# A nanobody against a bacterial polymerase beta nucleotidyltransferase domain-containing protein

Target sequence: MDIGLSLKQLNRIIEALEQFENIKKAIVFGSRAKGNHKNGSDIDIAVIAEELDFRKICQIGSRLDDLDLPYKVDIVDYNAISNKELKEHIDRVGISLFTRIDTKI

Starting nanobody, numbered sequentially like the target, with no antibody scheme: QVQLQESGGGLVQAGGSLRLSCAASGQTDLIQNMGWFRQAPGKEREFVALISWATGKTYYADSVQGRFTISRDNAETTVYLQMNSLKPEDTAVYYCAAVGILRSYNSDSDFYWGQGTQVTVSS

Predicted starting complex, target first:
Amino acid sequence: MDIGLSLKQLNRIIEALEQFENIKKAIVFGSRAKGNHKNGSDIDIAVIAEELDFRKICQIGSRLDDLDLPYKVDIVDYNAISNKELKEHIDRVGISLFTRIDTKI
Amino acid sequence: QVQLQESGGGLVQAGGSLRLSCAASGQTDLIQNMGWFRQAPGKEREFVALISWATGKTYYADSVQGRFTISRDNAETTVYLQMNSLKPEDTAVYYCAAVGILRSYNSDSDFYWGQGTQVTVSS
Repeated sequence: MDIGLSLKQLNRIIEALEQFENIKKAIVFGSRAKGNHKNGSDIDIAVIAEELDFRKICQIGSRLDDLDLPYKVDIVDYNAISNKELKEHIDRVGISLFTRIDTKI
Repeated sequence: QVQLQESGGGLVQAGGSLRLSCAASGQTDLIQNMGWFRQAPGKEREFVALISWATGKTYYADSVQGRFTISRDNAETTVYLQMNSLKPEDTAVYYCAAVGILRSYNSDSDFYWGQGTQVTVSS
């Protein structure tokens, strides 16, 4: 699938997300997930994490803003989405960007 | 699509060593991480070791920490599992696994799997 990011840009995002131990999954949605994005479109990312609060969402957003990307990255807490239709849309068309393997056994 | 092929399994005496290999082919630039799981007869598949493709960070199950080492080849999409100080409890089918990026979120599995290679550790 093509979400309009180079492999280098993708790896920088993945490296940043890997540093937040509580993030279990990151999912691209919106126009980039549907493949109809325009040049310069925002990147919408839903994050699945344990013990996530508003402060941590802002920290993730700030870290991604510090990357040298020509796009804005918008972070939402997947489990805090109250709009059922949006959540179902993400589930249907979302593109998995990052998955943390459960290594605790 | 990513295909994984394991090799290097066999029979070894307790205290011995084996080295497993897993070669990936296909869309290998879309791999987030690769690693190893194992399954003993009558037991569930369990995590063994993992290496992040982007960062090189390694992860191990407690039961193998200090005895097993996962590594990767910089030139090829291949991972290795060096298994030292083997115990009878390490006897299992070892499966190579890879997690891909840019997969549909609603796909059936996060993993690509190899066919498995048998490791048998005798007393």

The structures and binding effects described here are a prediction model's presumably reasonable guesses, and none has been measured.

## The base of CDR3 and the CDR2 loop

The first mutant carries V99F in the nanobody's CDR3, where Val99 rests against target Ile101. What happens when an aromatic ring replaces this compact side chain?

Result: Predicted binding is sharply reduced. The model cannot place the mutant with confidence, and a likely reason is that the space beside target Ile101 is too tight for a ring.

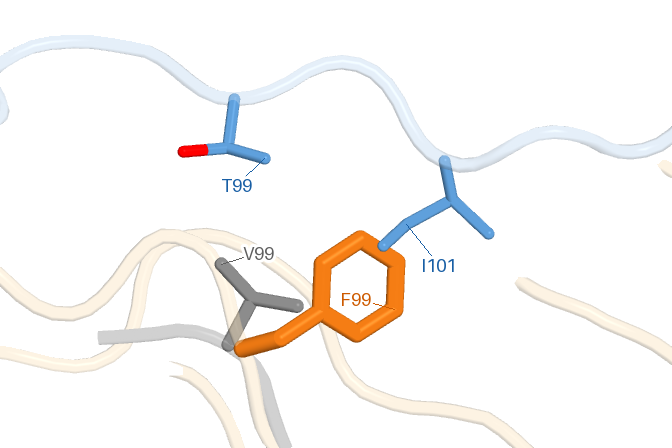
V99F, overlaid on the starting pose near target Thr99 and Ile101, with the old side chain in gray, the new one in orange and target residues in blue. The close-ups each come from a single predicted structure, whose polar contacts are dashed; the discussion ignores those that don't recur across predictions.

In CDR2, the binder's Ser52 forms a hydrogen bond with target Glu18. How does S52Y, which puts the hydroxyl on a much larger side chain, compare?

Result: Predicted binding is essentially unchanged, so the starting design remains the running best. Tyr52 lies against target Glu18 and Phe98 and bonds to the backbone of target Ile101, while the binder's Ala54 and Thr55 gain contacts with the target helix. However, positions 52 and 59 both lose their hydrogen bonds to Glu18, and the gains and losses seem to cancel.

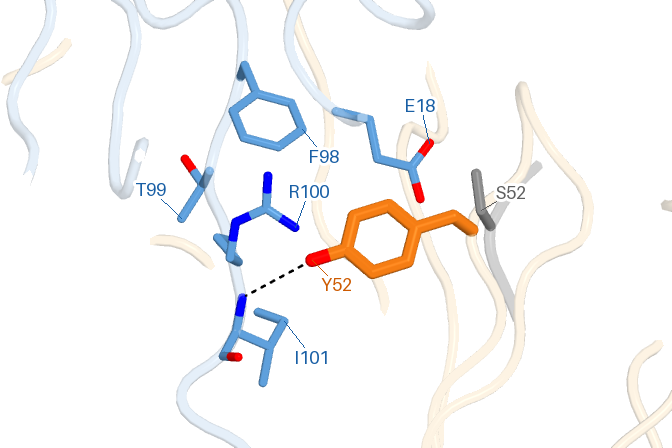
S52Y with target Glu18, Phe98, Thr99, Arg100 and Ile101.

Target Glu18 is negatively charged. What if S52K replaces its serine partner with a positive lysine?

Result: The mutant is far less likely to bind, by the model, and has no reliable docked structure. An opposite charge helps only if it can be positioned, and lysine may be too long to stand in for serine here.

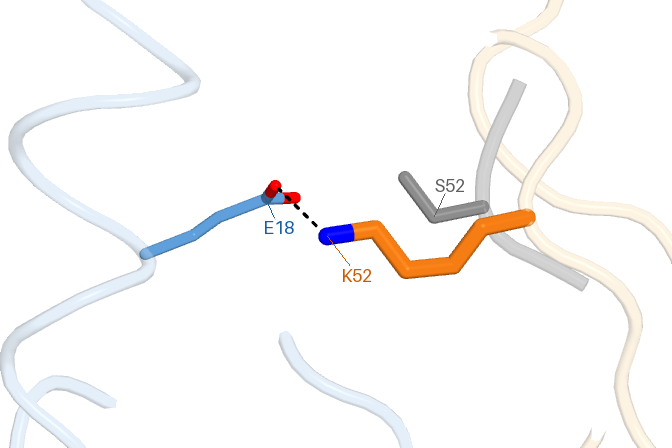
S52K beside target Glu18.

## Polar contacts along the target's strands

Asp110 in CDR3 makes a salt bridge with target Lys25 and touches target Thr99. What does the hydrophobic swap D110I do?

Result: This is a much poorer predicted binder, with no dependable placement on the target. Isoleucine cannot form the salt bridge, which probably deprives Lys25 of an important partner.

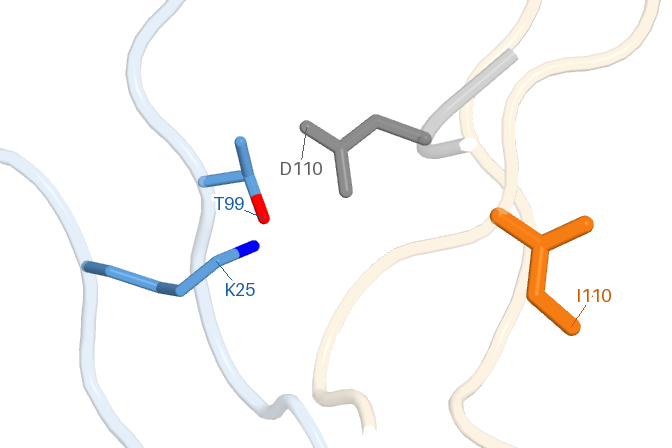
D110I, overlaid on the starting pose near target Lys25 and Thr99.

The binder's Arg103, also in CDR3, is hydrogen-bonded to target Ser96 backbone to backbone. How does reversing its charge with R103D play out?

Result: Predicted binding falls steeply, and the model finds no convincing complex. The backbone contact alone does not explain this. Aspartate is poorly suited to extended strands, so it may unsettle the shape that the pairing needs.

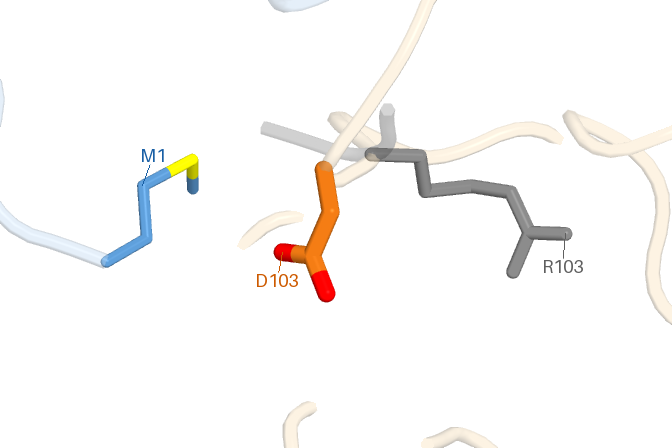
R103D with target Met1.

Gln32 in CDR1 lies against target Phe98 and hydrogen-bonds to the backbone of target Thr99. Is the nonpolar leucine of Q32L a help or a hindrance?

Result: The mutant is expected to be a far weaker binder, and its position on the target is uncertain. Leucine could plausibly sit against a phenylalanine, but it lacks glutamine's amide, so the missing hydrogen bond is the likely cost.

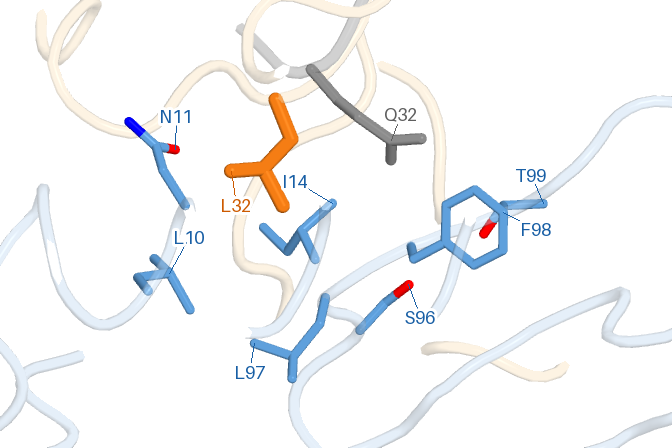
Q32L with target Leu10, Asn11, Ile14 and Ser96 through Thr99.

Back at the binder's Arg103, which pairs with the backbone of target Ser96, what comes of the short, uncharged threonine in R103T?

Result: Predicted binding is improved, and this mutant becomes the running best. The backbone bond persists, and the contacts show no gain that explains the outcome. Threonine branches close to the backbone and favors extended strands, so it may steady the pairing where aspartate does not.

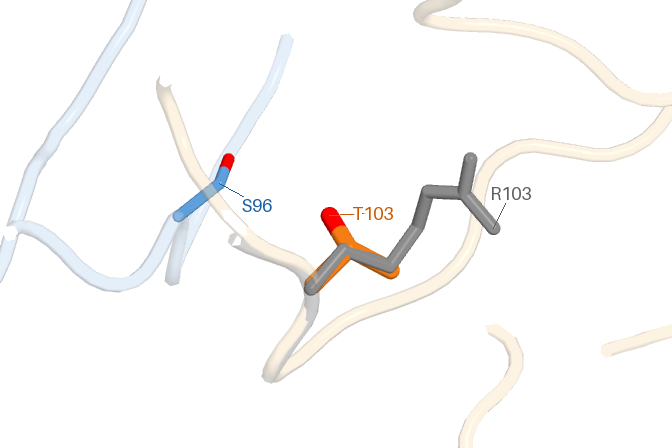
R103T beside target Ser96.

## Facing the target's helices

The next mutant combines S52R and N106H. The binder's Ser52 bonds to target Glu18, while Asn106 in CDR3 only grazes target Asp91. What follows from enlarging both?

Result: The pair is far less likely to bind, by the model, which settles on no trustworthy arrangement. Arg52 echoes the earlier lysine, but the two swaps arrive together and neither can take the blame alone.

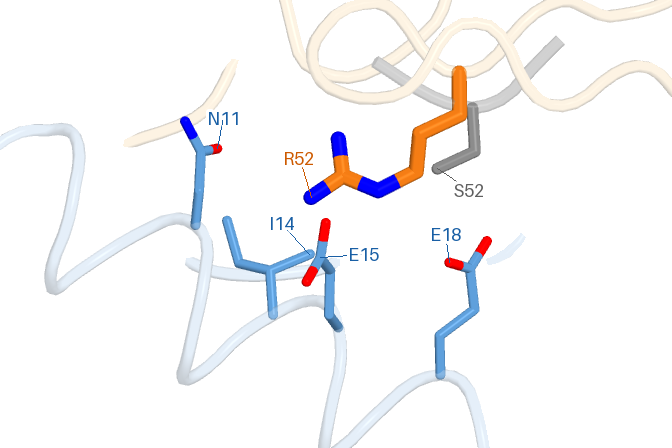
S52R with target Asn11, Ile14, Glu15 and Glu18.

Tyr105 in CDR3 spreads across target Lys25, Ile27, Ile48, Asp91 and Gly94, and bonds backbone to backbone with Gly94. What is the effect of shrinking it with Y105V?

Result: The mutant is a better predicted binder and takes over as the running best, with Thr103 retained. Val105 gives up target Lys25 and Ile48, keeps the other contacts and the backbone bond, and adds Ser96. The binder's Asn106 now meets target Arg92. Valine also favors strands and may let the loop seat more comfortably, so touching more residues is not necessarily an advantage.

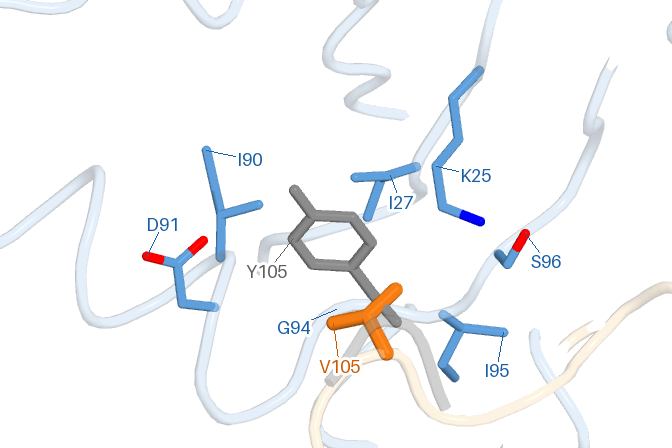
Y105V with target Lys25, Ile27, Ile90, Asp91, Gly94, Ile95 and Ser96.

In CDR2, Thr55 touches target Glu15, while Tyr59 bonds to target Glu18 and leans on target Thr103. How do T55S and Y59I fare together?

Result: This mutant is expected to be a stronger binder, and both swaps join the running best. Ser55 stays against Glu15 and gains a hydrogen bond to Glu18, while Ile59 loses its own bond to Glu18 but still touches target Thr103. The binder's Leu50 and Phe111 lose contact with target Ile101. Handing the hydrogen bond to a small serine may give a better fit, though neither swap is tested separately.

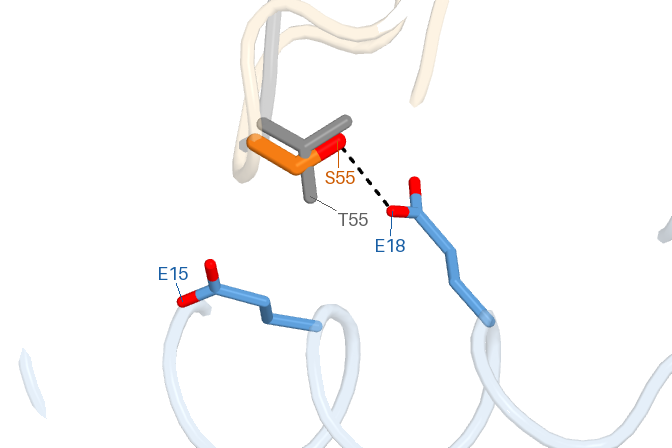
T55S beside target Glu15 and Glu18.

The binder's Asn106 now rests on target Arg92. What happens when N106A trims it to a methyl group?

Result: Predicted binding holds about level, and the running best stays. Alanine still touches Arg92, although the binder's Asp110 loses a hydrogen bond it has acquired to target Ser96. The amide at position 106 appears to contribute little.

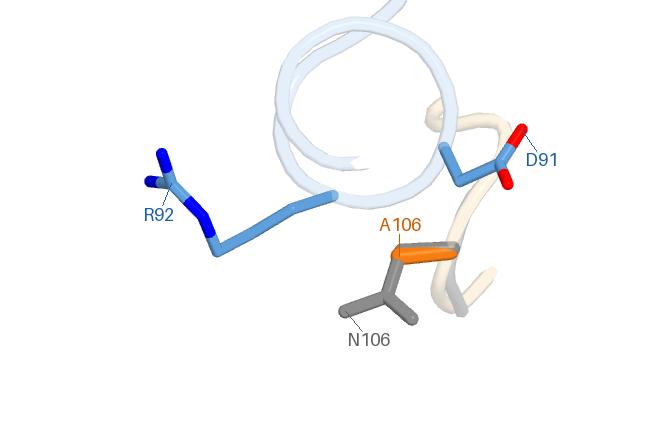
N106A beside target Asp91 and Arg92.

Ser52 still bonds to target Glu18, now alongside the binder's Ser55. How does S52Y behave in these surroundings?

Result: This time predicted binding is greatly reduced. Tyr52 touches Glu18 without bonding to it and bonds to target Arg100, with neither the Phe98 contact nor the Ile101 backbone bond it made before. The binder's Asn106 gains a bond to the backbone of target Arg92, but its Asp29 leaves target Leu7. The intervening swaps may have left the ring no equally good position, so a neutral swap need not stay neutral as a design changes.

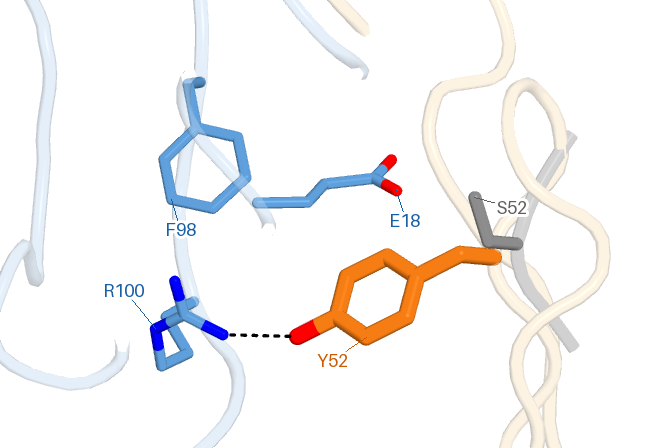
S52Y with target Glu18, Phe98 and Arg100.

## Around target Ile101 and Arg92

The binder's Val99 still sits against target Ile101. What does one extra carbon, through V99I, do?

Result: The mutant is a poorer predicted binder and is set aside. Ile99 keeps the contact, and the binder's Leu50 and Phe111 regain theirs with target Ile101. Yet the binder's own Ile101 parts from target Leu97, Phe111 parts from target Thr99, and Asp110 loses its bond to target Ser96. Extra bulk seems to displace CDR3, consistent with the larger drop for phenylalanine.

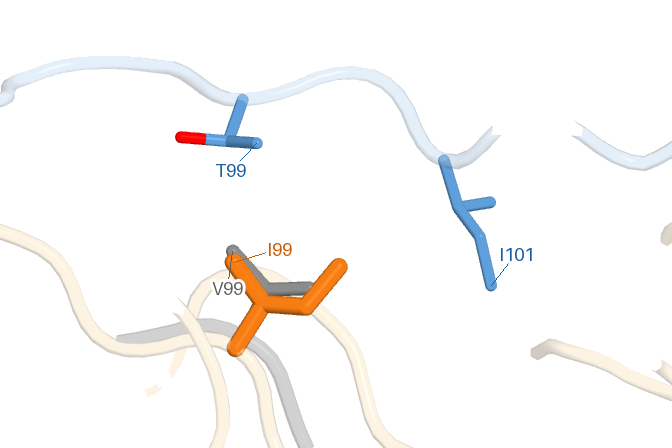
V99I beside target Thr99 and Ile101.

Asn33 in CDR1 just brushes target Thr99 and Ile101, and the binder's Asn106 touches target Arg92. What comes of making both nonpolar with N33V and N106A?

Result: Predicted binding drops a long way, so neither swap is kept. Val33, Leu50 and Phe111 of the binder all gather against target Ile101, while Ala106 only skims target Asp91 and Arg92, and Asp110 loses its bond to target Ser96. Since N106A alone is about neutral, suspicion falls on Val33 or on the combination.

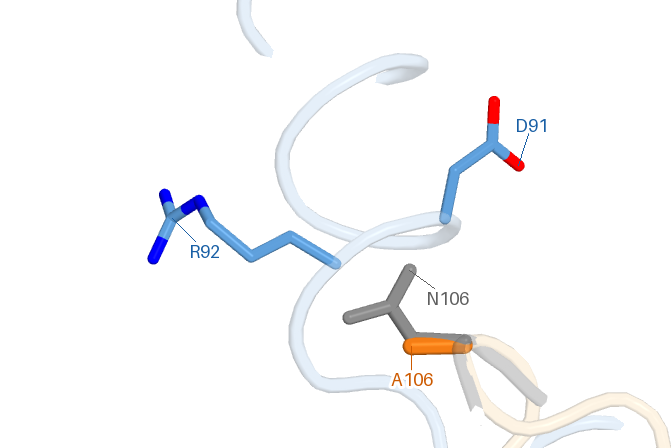
N106A beside target Asp91 and Arg92.

Now N33V comes with S52Y, replacing the binder's light touch on target Thr99 and Ile101 and its serine bond to target Glu18. How do these two combine?

Result: The mutant is expected to be a weaker binder than the running best, though by less than S52Y alone on this design. Val33 and Leu50 meet target Ile101, Tyr52 touches Glu18 and bonds to target Arg100, and Asn106 bonds to the backbone of target Arg92. Meanwhile, CDR3 loses its contact with target Leu97 and the bond from Asp110 to target Ser96. The effects appear not to add up simply, and the contacts do not explain the milder drop.

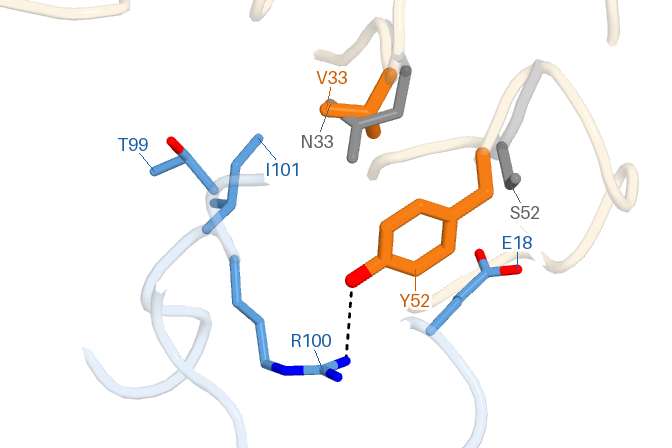
S52Y and N33V with target Glu18, Thr99, Arg100 and Ile101.

What if the binder's Asn106, lying against target Arg92, becomes smaller but stays polar through N106S?

Result: The mutant is about as likely to bind, by the model, and the running best stands. Ser106 keeps the contact and bonds to the Arg92 backbone, but the binder's Val105 leaves target Asp91 and Asp110 loses its bond to target Ser96. The trade looks roughly even.

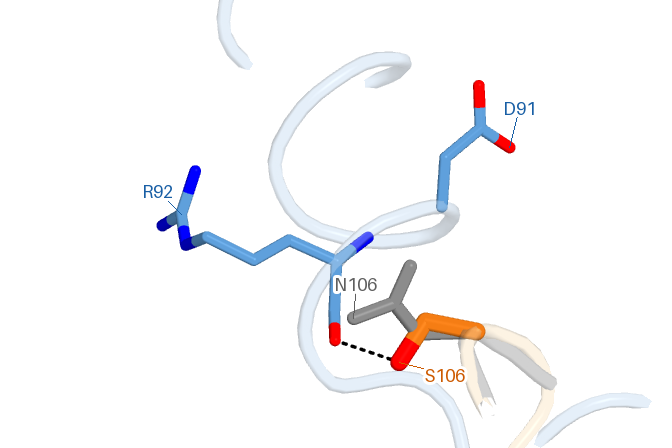
N106S beside target Asp91 and Arg92.

## The interface as a whole

The best design carries T55S, Y59I, R103T and Y105V. It is a far better predicted binder than the start, and the model is confident in its interface.

Final sequence: QVQLQESGGGLVQAGGSLRLSCAASGQTDLIQNMGWFRQAPGKEREFVALISWASGKTIYADSVQGRFTISRDNAETTVYLQMNSLKPEDTAVYYCAAVGILTSVNSDSDFYWGQGTQVTVSS

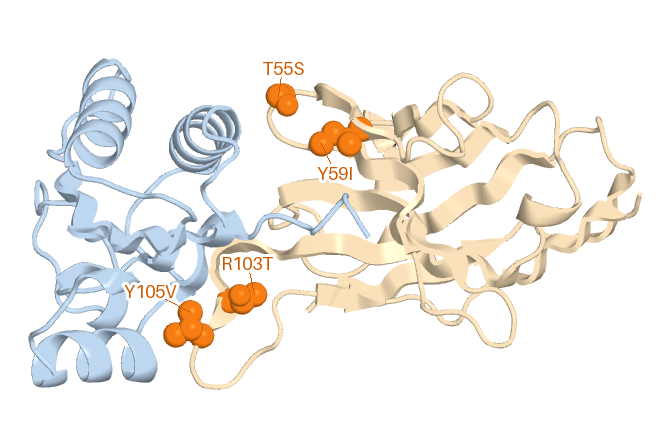
The whole final complex, with the target pale blue, the binder pale orange and the side chains that differ from the start as orange spheres.

So what does this target want? The predictions favor a CDR3 whose positions 102, 103 and 105 pair with the backbone of target Ser96 and Gly94, with compact, branched threonine at 103 and valine at 105. The binder's Ile101 and Leu102, never varied here, supply hydrophobic contact with target residues including Leu10, Ile14, Ile95 and Leu97.

The favored polar anchors are Asp110 for target Lys25, Gln32 for the backbone of target Thr99, and small hydroxyls at 52 and 55 for target Glu18, the latter accompanied by Ile59. Binder position 106 accepts asparagine, alanine or serine about equally.

The model disfavors hydrophobic replacements for Gln32 or Asp110, aspartate at 103, and long positive side chains at 52, where tyrosine is neutral at best. It also argues against crowding target Ile101: binder position 99 does best as valine, and neither mutant with valine at 33 improves predicted binding.